Mutating a minibinder against a rhodanese domain-containing protein

The target is a rhodanese domain-containing protein from Sphingobacteriaceae, possibly a single domain of it. Every structure described here is computed, and every gain, loss or lack of change is an estimate from calculation rather than a measurement.

Target sequence: MKKIIFKTFLAALVVISASLNSVAQTSPVAIPVPGLNNPWSNSQLLEPADLAANIKAGGTKTPLILNIGAVEDIKGAQHIGAVSNAETLEKLKKTVAALPKNTEIVIYCGCCPFAKCPNIRPAFNELIKAGFTNVKLLNLPTNLKTNWISKGYPLAKE

Starting binder: DRTRRELELEIQQQFQAYFQDMQQDLQQQRGQMTPQQQQQMMQQMQQNMDDYPEMMRRIRRRRR

A model of the two together, with the target as the first chain:
Amino acid sequence: MKKIIFKTFLAALVVISASLNSVAQTSPVAIPVPGLNNPWSNSQLLEPADLAANIKAGGTKTPLILNIGAVEDIKGAQHIGAVSNAETLEKLKKTVAALPKNTEIVIYCGCCPFAKCPNIRPAFNELIKAGFTNVKLLNLPTNLKTNWISKGYPLAKE
Amino acid sequence: DRTRRELELEIQQQFQAYFQDMQQDLQQQRGQMTPQQQQQMMQQMQQNMDDYPEMMRRIRRRRR
Repeated sequence: MKKIIFKTFLAALVVISASLNSVAQTSPVAIPVPGLNNPWSNSQLLEPADLAANIKAGGTKTPLILNIGAVEDIKGAQHIGAVSNAETLEKLKKTVAALPKNTEIVIYCGCCPFAKCPNIRPAFNELIKAGFTNVKLLNLPTNLKTNWISKGYPLAKE
Repeated sequence: DRTRRELELEIQQQFQAYFQDMQQDLQQQRGQMTPQQQQQMMQQMQQNMDDYPEMMRRIRRRRR
């Protein structure tokens, strides 16, 4: 991979952003981005802090955590992989095939904002198609690094 | 299990898809976005660009 080409491409995006940033500063409240389709209700989202606290407490009610992306495993997560790949999506199907349909499942991707990750919709749709009724998404509005790792939340021991 | 090279390619593809989708949203909907929405979009993209090298470093360190 040619790092120079990558940096030059990203620098061009930053220059465009700087031009837009000349607009006046406004409220710190998170503003929805147009075109970001988030069909999930708040009850379907699990906050990182809540999951982390559950994991640290070691409770028997910890959901089945599925890593359906390419980033690090959260402590206790089952590694599936990037399900935008058809072979990996098949692995997801096989992994959950024998589970009760009311199993609480939490999926996460972590490369990028959860709603923009190319793995979230294929994984969610597959689980719904398979009949699961209790599927949640880990609410990672930026990525795993910012919303989990930098918060000191537990990762799987490697 | 995937090799380290395959995992790196998957991450690059996911990141590129994310940026392409964000660029498309910016181009198609800029007239519909408030200045705050545009700024938030740009800040999110910048944070992910800043996080990308460390994410790749962490992925390369996974045990195989």

The binder has 64 residues, in two helices joined by a loop. On helix 1, Leu7 and Ile11 meet target Ala70, Gln14 meets target Pro118, and Tyr18 lies against target Cys112, Pro113 and Lys116. Binder Asp21 and Asp25 form salt bridges with that lysine. Helix 2 runs from target Val33 and Pro34, past Thr142 and Lys145, to Val71 and Glu72. Each mutant is made from, and compared with, the best design so far, called the template.

What does M42R do in helix 2?

Result: Predicted binding is about the same. Binder Met42 rests against target Ser17 and Leu20, while arginine finds no lasting partner, so this hydrophobic contact appears dispensable. The starting design remains the template.

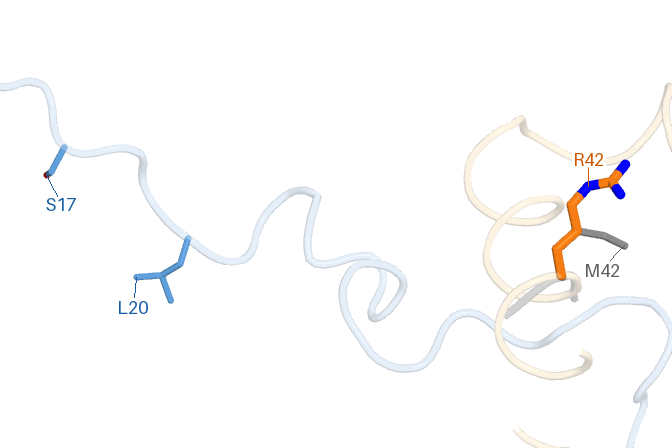
M42R near target Ser17 and Leu20, with the old side chain in gray, the new one in orange and target residues in blue. Dashes in these pictures mark polar contacts in a single prediction; the text follows the consensus of the predictions, so the two can differ.

How does R62H fare at the end of that helix?

Result: The calculation shows no real preference. Binder Arg62 makes a salt bridge with target Asp73 and a hydrogen bond with His79, whereas histidine only grazes target Asp73 and Lys157. Such bonds may be worth little where water competes for them. The template is unchanged.

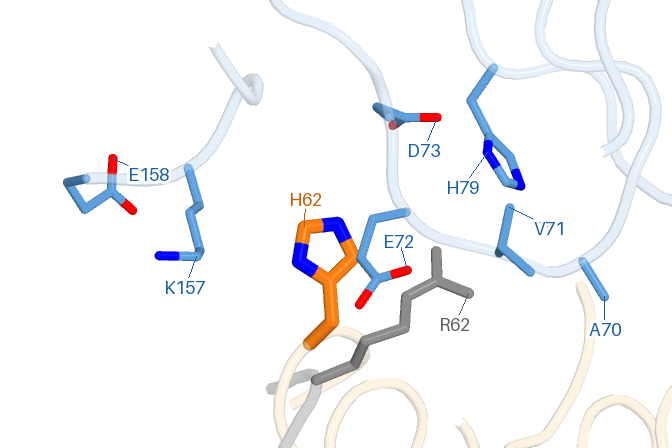
R62H with target Asp73, His79, Lys157 and their neighbors.

What happens when Y18F and Q40R are made together?

Result: The pair is predicted to strengthen binding and enters the template. Binder Phe18 keeps the tyrosine's contacts with target Cys112, Pro113 and Lys116, and shedding the hydroxyl may suit this largely nonpolar surface. Position 40 goes from brushing target Ile31 to brushing Val33. The binder also repositions, so neither mutation can be credited alone.

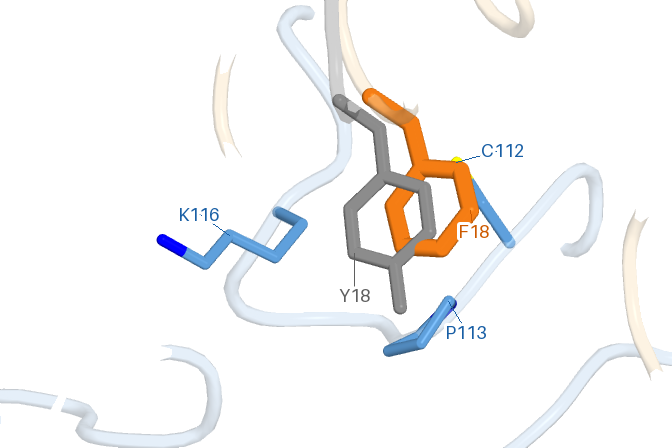
Y18F beside target Cys112, Pro113 and Lys116.

What is the effect of Q29N, late in helix 1?

Result: It is disfavored by the calculation and is dropped. Binder Gln29 lies against target Pro34, which the shorter asparagine no longer holds. The binder moves, separating its Met41 from target Val33 and breaking the salt bridge from its Glu54 to target Lys145. New hydrogen bonds to target Pro141 and Asn143 apparently do not compensate.

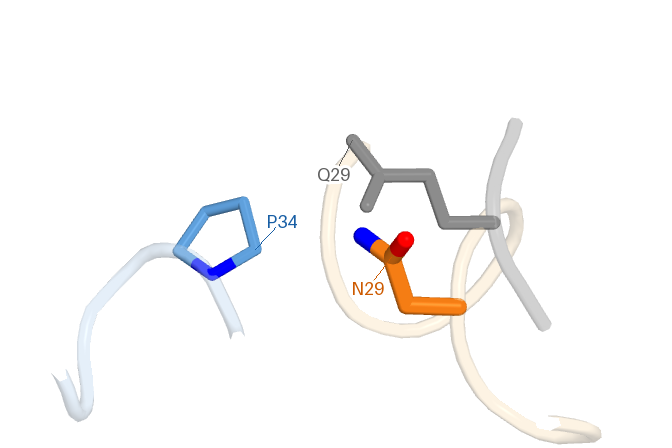
Q29N next to target Pro34.

How does Q14D play out in the middle of helix 1?

Result: This is a predicted gain, and Asp14 joins the template. Like the glutamine, it touches target Pro118 and hydrogen-bonds to Asn119, and it adds a contact with target Cys111. The shorter side chain may let the binder settle more snugly: its Ala17 now reaches target Pro118, and its Met22 and Gln44 reach target Leu36, although its Leu7 leaves target Ala70.

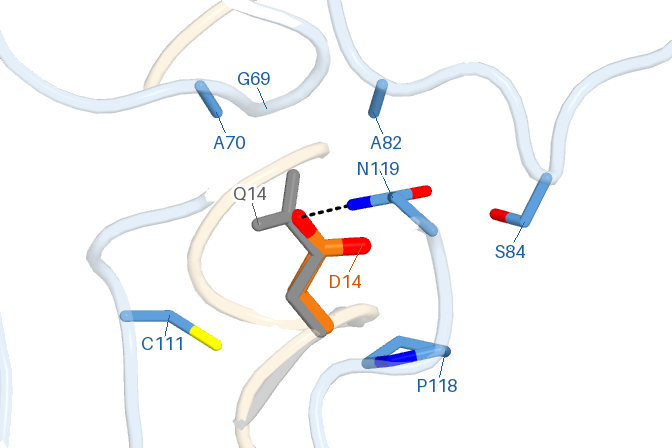
Q14D near target Cys111, Pro118 and Asn119, with the old binder laid onto the new pose.

What comes of combining F18E with R63K?

Result: The calculation strongly disfavors the pair, and both mutations are discarded. The mutant cannot be placed reliably on the target, so its contacts are unknown. In the template, Phe18 covers target Cys112, Pro113 and Lys116, while Arg63 merely skims target Glu158. Replacing the ring with a charged group is the likelier cause, though it is not tested alone.

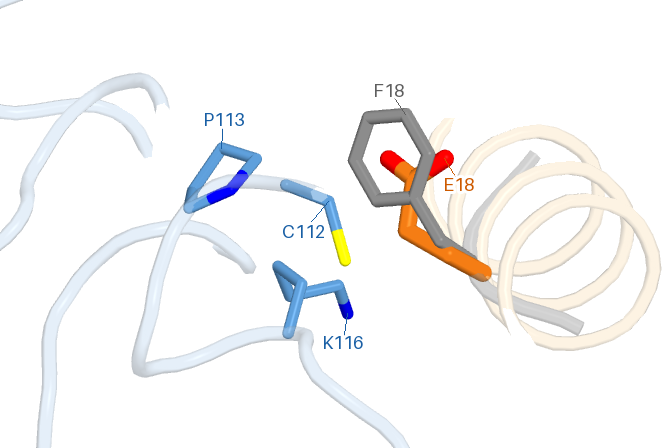
F18E by target Cys112, Pro113 and Lys116, with the mutant laid onto the earlier design's pose.

What does I11F do in helix 1?

Result: The calculation favors it, and Phe11 is carried forward. Binder Ile11 contacts target Ala70, while the larger ring reaches Val71 and Cys111, plausibly filling that hydrophobic patch better. As the binder adjusts, its Met55 and Ile59 give up target Val71, its Leu7 returns to target Ala70, and its Asp51 gains a hydrogen bond to target Thr146.

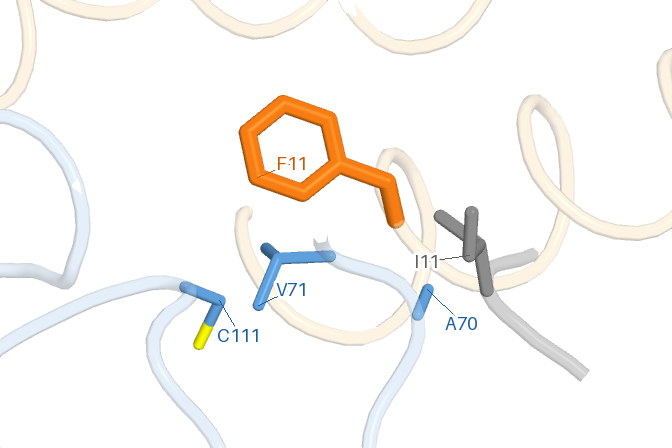
I11F among target Ala70, Val71 and Cys111.

And M55V, on helix 2?

Result: Little changes in predicted binding, so methionine stays. Binder Met55 touches target Cys111, Asn143 and Lys145, and the smaller valine keeps only Lys145. New hydrogen bonds from binder Arg62 to the backbone of target Ala70 and Val71 may offset the lost packing.

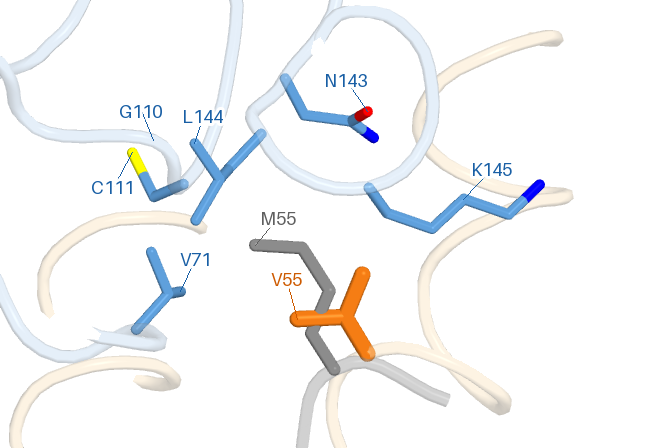
M55V with target Cys111, Asn143, Lys145 and nearby residues.

What happens with E10R and D14Y together?

Result: The predicted loss is large, and neither is kept. Binder position 10 trades target Ala82 for Asn85. Tyr14 retains the aspartate's partners and adds target Ala82 and a hydrogen bond to Ser84, yet the binder is displaced, with its Ala17 leaving target Pro118 and its Gln44 leaving target Leu36. The bulky ring may undo the snug fit, or replacing two acids may upset the charge balance; the mutations cannot be separated.

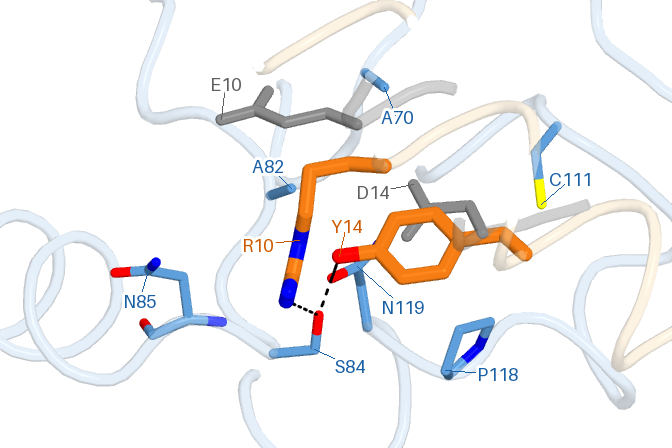
E10R and D14Y near target Ala82, Ser84, Asn85, Cys111, Pro118 and Asn119.

How does D21S fare in helix 1?

Result: The computed effect is neutral, and the template stands. Binder Asp21 lies along target Lys116 and forms a salt bridge with it, while serine offers a hydrogen bond. That may suffice with binder Asp25 still nearby to balance the charge.

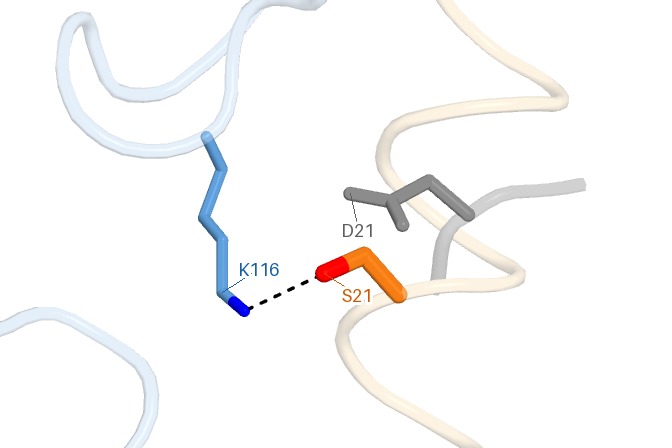
D21S facing target Lys116.

What about D25E, one turn along?

Result: It is neither favored nor disfavored by the calculation, and is not adopted. Binder Asp25 pairs with target Lys116, but the longer glutamate lies against target Pro34 instead. This salt bridge also seems expendable, at least with binder Asp21 in place.

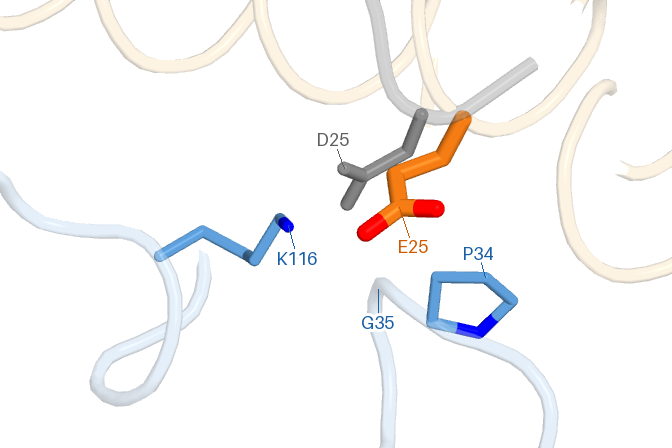
D25E with target Pro34, Gly35 and Lys116.

What does Q37E do early in helix 2?

Result: Predicted binding holds about level, so glutamine stays. Binder Gln37 touches target Pro34 and hydrogen-bonds to the backbone of Pro32. Glutamate, which lacks the amide's hydrogen-bond donor, rests against target Val33 instead, and binder Met41 loses that valine as the binder moves. This loop seems to accept either arrangement.

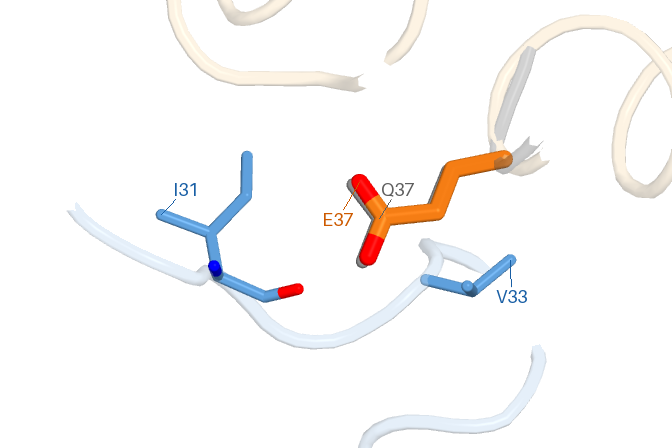
Q37E near target Ile31 and Val33, with the old binder laid onto the new pose.

How does Q29N behave in the current template?

Result: This time the calculation finds little difference, and Gln29 is retained. Glutamine and asparagine both only graze target Pro34. The earlier template had a firmer contact to lose there, which may explain why the same mutation was disfavored then.

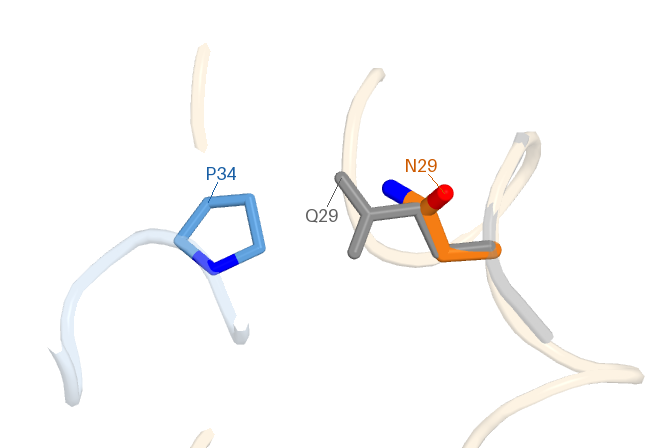
Q29N by target Pro34, with the old binder laid onto the new pose.

What follows from R64Q at the binder's C-terminus?

Result: No clear gain or loss is predicted. Binder Arg64 has only a faint contact with target Glu158, and glutamine has no persistent one, so little seems to be at stake. The template keeps its arginine.

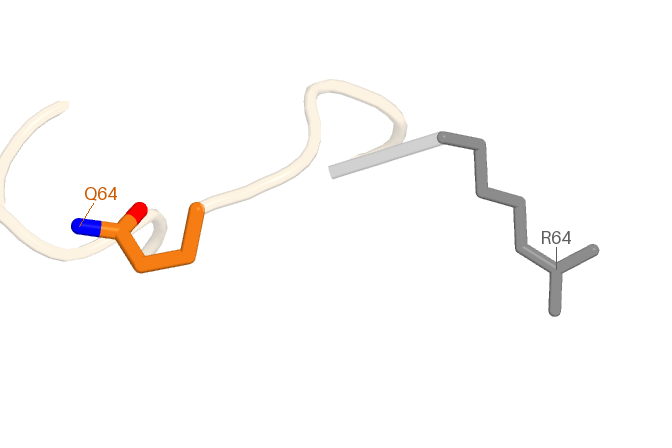
R64Q, with the old binder laid onto the new pose and no target residue close enough to draw.

What is the effect of L7P, early in helix 1?

Result: The mutant scores about evenly with the template in the calculation and is set aside. Binder Leu7 rests on target Ala70, which proline hardly reaches. The binder repositions, bringing its Arg62 against target Glu72 and Glu158. Proline usually disrupts helices, but may be tolerated this near the start of one.

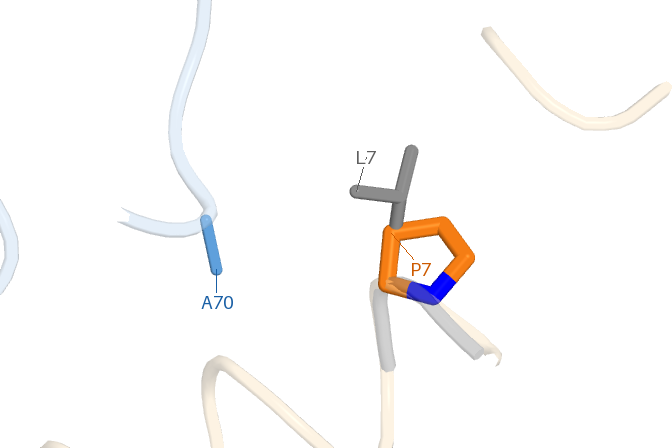
L7P near target Ala70, with the old binder laid onto the new pose.

How does R40S fare in helix 2?

Result: Predicted binding is essentially unaltered, and Arg40 stays. In this template the arginine touches target Val33 and hydrogen-bonds to the backbone of Ile31. Serine keeps only the valine contact, and the binder slips away from target Leu36. The contacts do not explain the even outcome, but arginine does not appear necessary here.

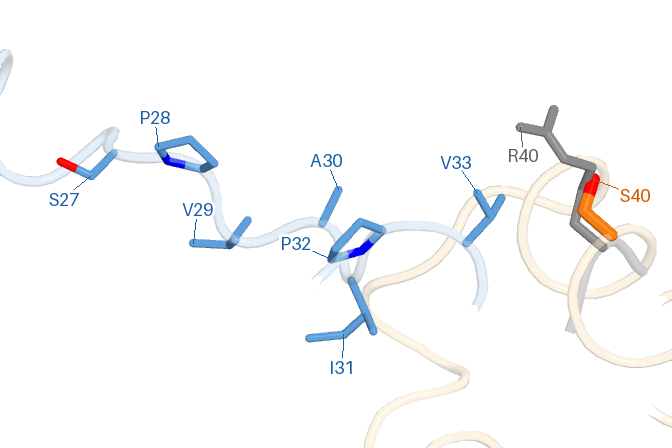
R40S along the target segment from Ser27 to Val33.

What does R61K do late in helix 2?

Result: The calculation treats the two alike, leaving the template as it is. Neither side chain at binder position 61 stays in contact with the target, and the swap preserves the positive charge.

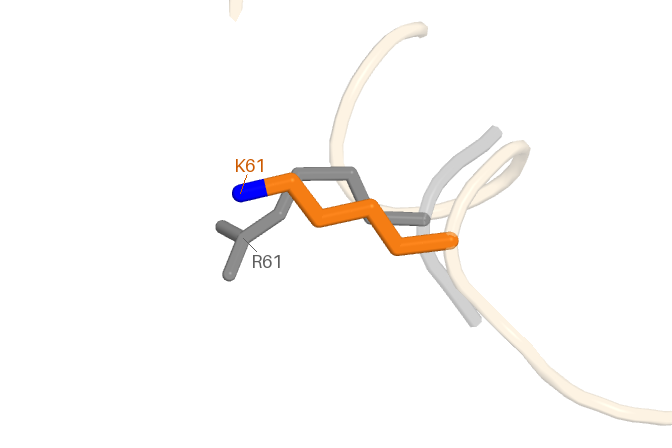
R61K, with no target residue close enough to draw.

The best design overall carries I11F, Q14D, Y18F and Q40R. It is strongly favored over the starting design by the calculation, and its interface is predicted with confidence.

Final binder: DRTRRELELEFQQDFQAFFQDMQQDLQQQRGQMTPQQQQRMMQQMQQNMDDYPEMMRRIRRRRR

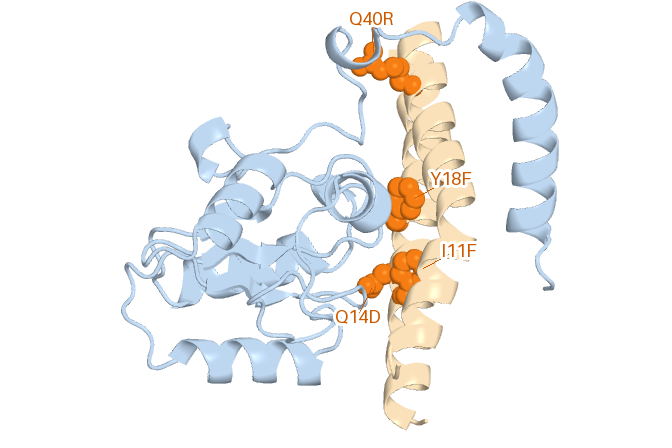
The final complex, with the target in pale blue, the binder in pale orange and side chains that differ from the start as orange spheres.

What this target wants, according to the predictions, centers on one face of helix 1. They favor an aromatic ring at binder position 11 against target Val71 and Cys111, and a short polar side chain, aspartate, at 14 beside target Pro118 and Asn119. At 18 they point to a hydrophobic ring over target Cys112, Pro113 and Lys116, although that position only changes alongside another.

Binder Asp21 and Asp25 pair with target Lys116, and either salt bridge can go singly at little predicted cost. On helix 2, binder Asp51 pairs with target Lys145 and Arg58 with target Glu72, though neither is tested by mutation. Binder positions 7, 37, 40, 42, 55, 61, 62 and 64 tolerate the substitutions tried, and the tolerance of 29 depends on the template.

The predictions argue against an acid at 18 and against a bulky ring at 14 combined with arginine at 10, with the caution that both warnings come from double mutants. Extra contacts at one position do not assure a predicted gain, and how the whole binder settles appears to matter too.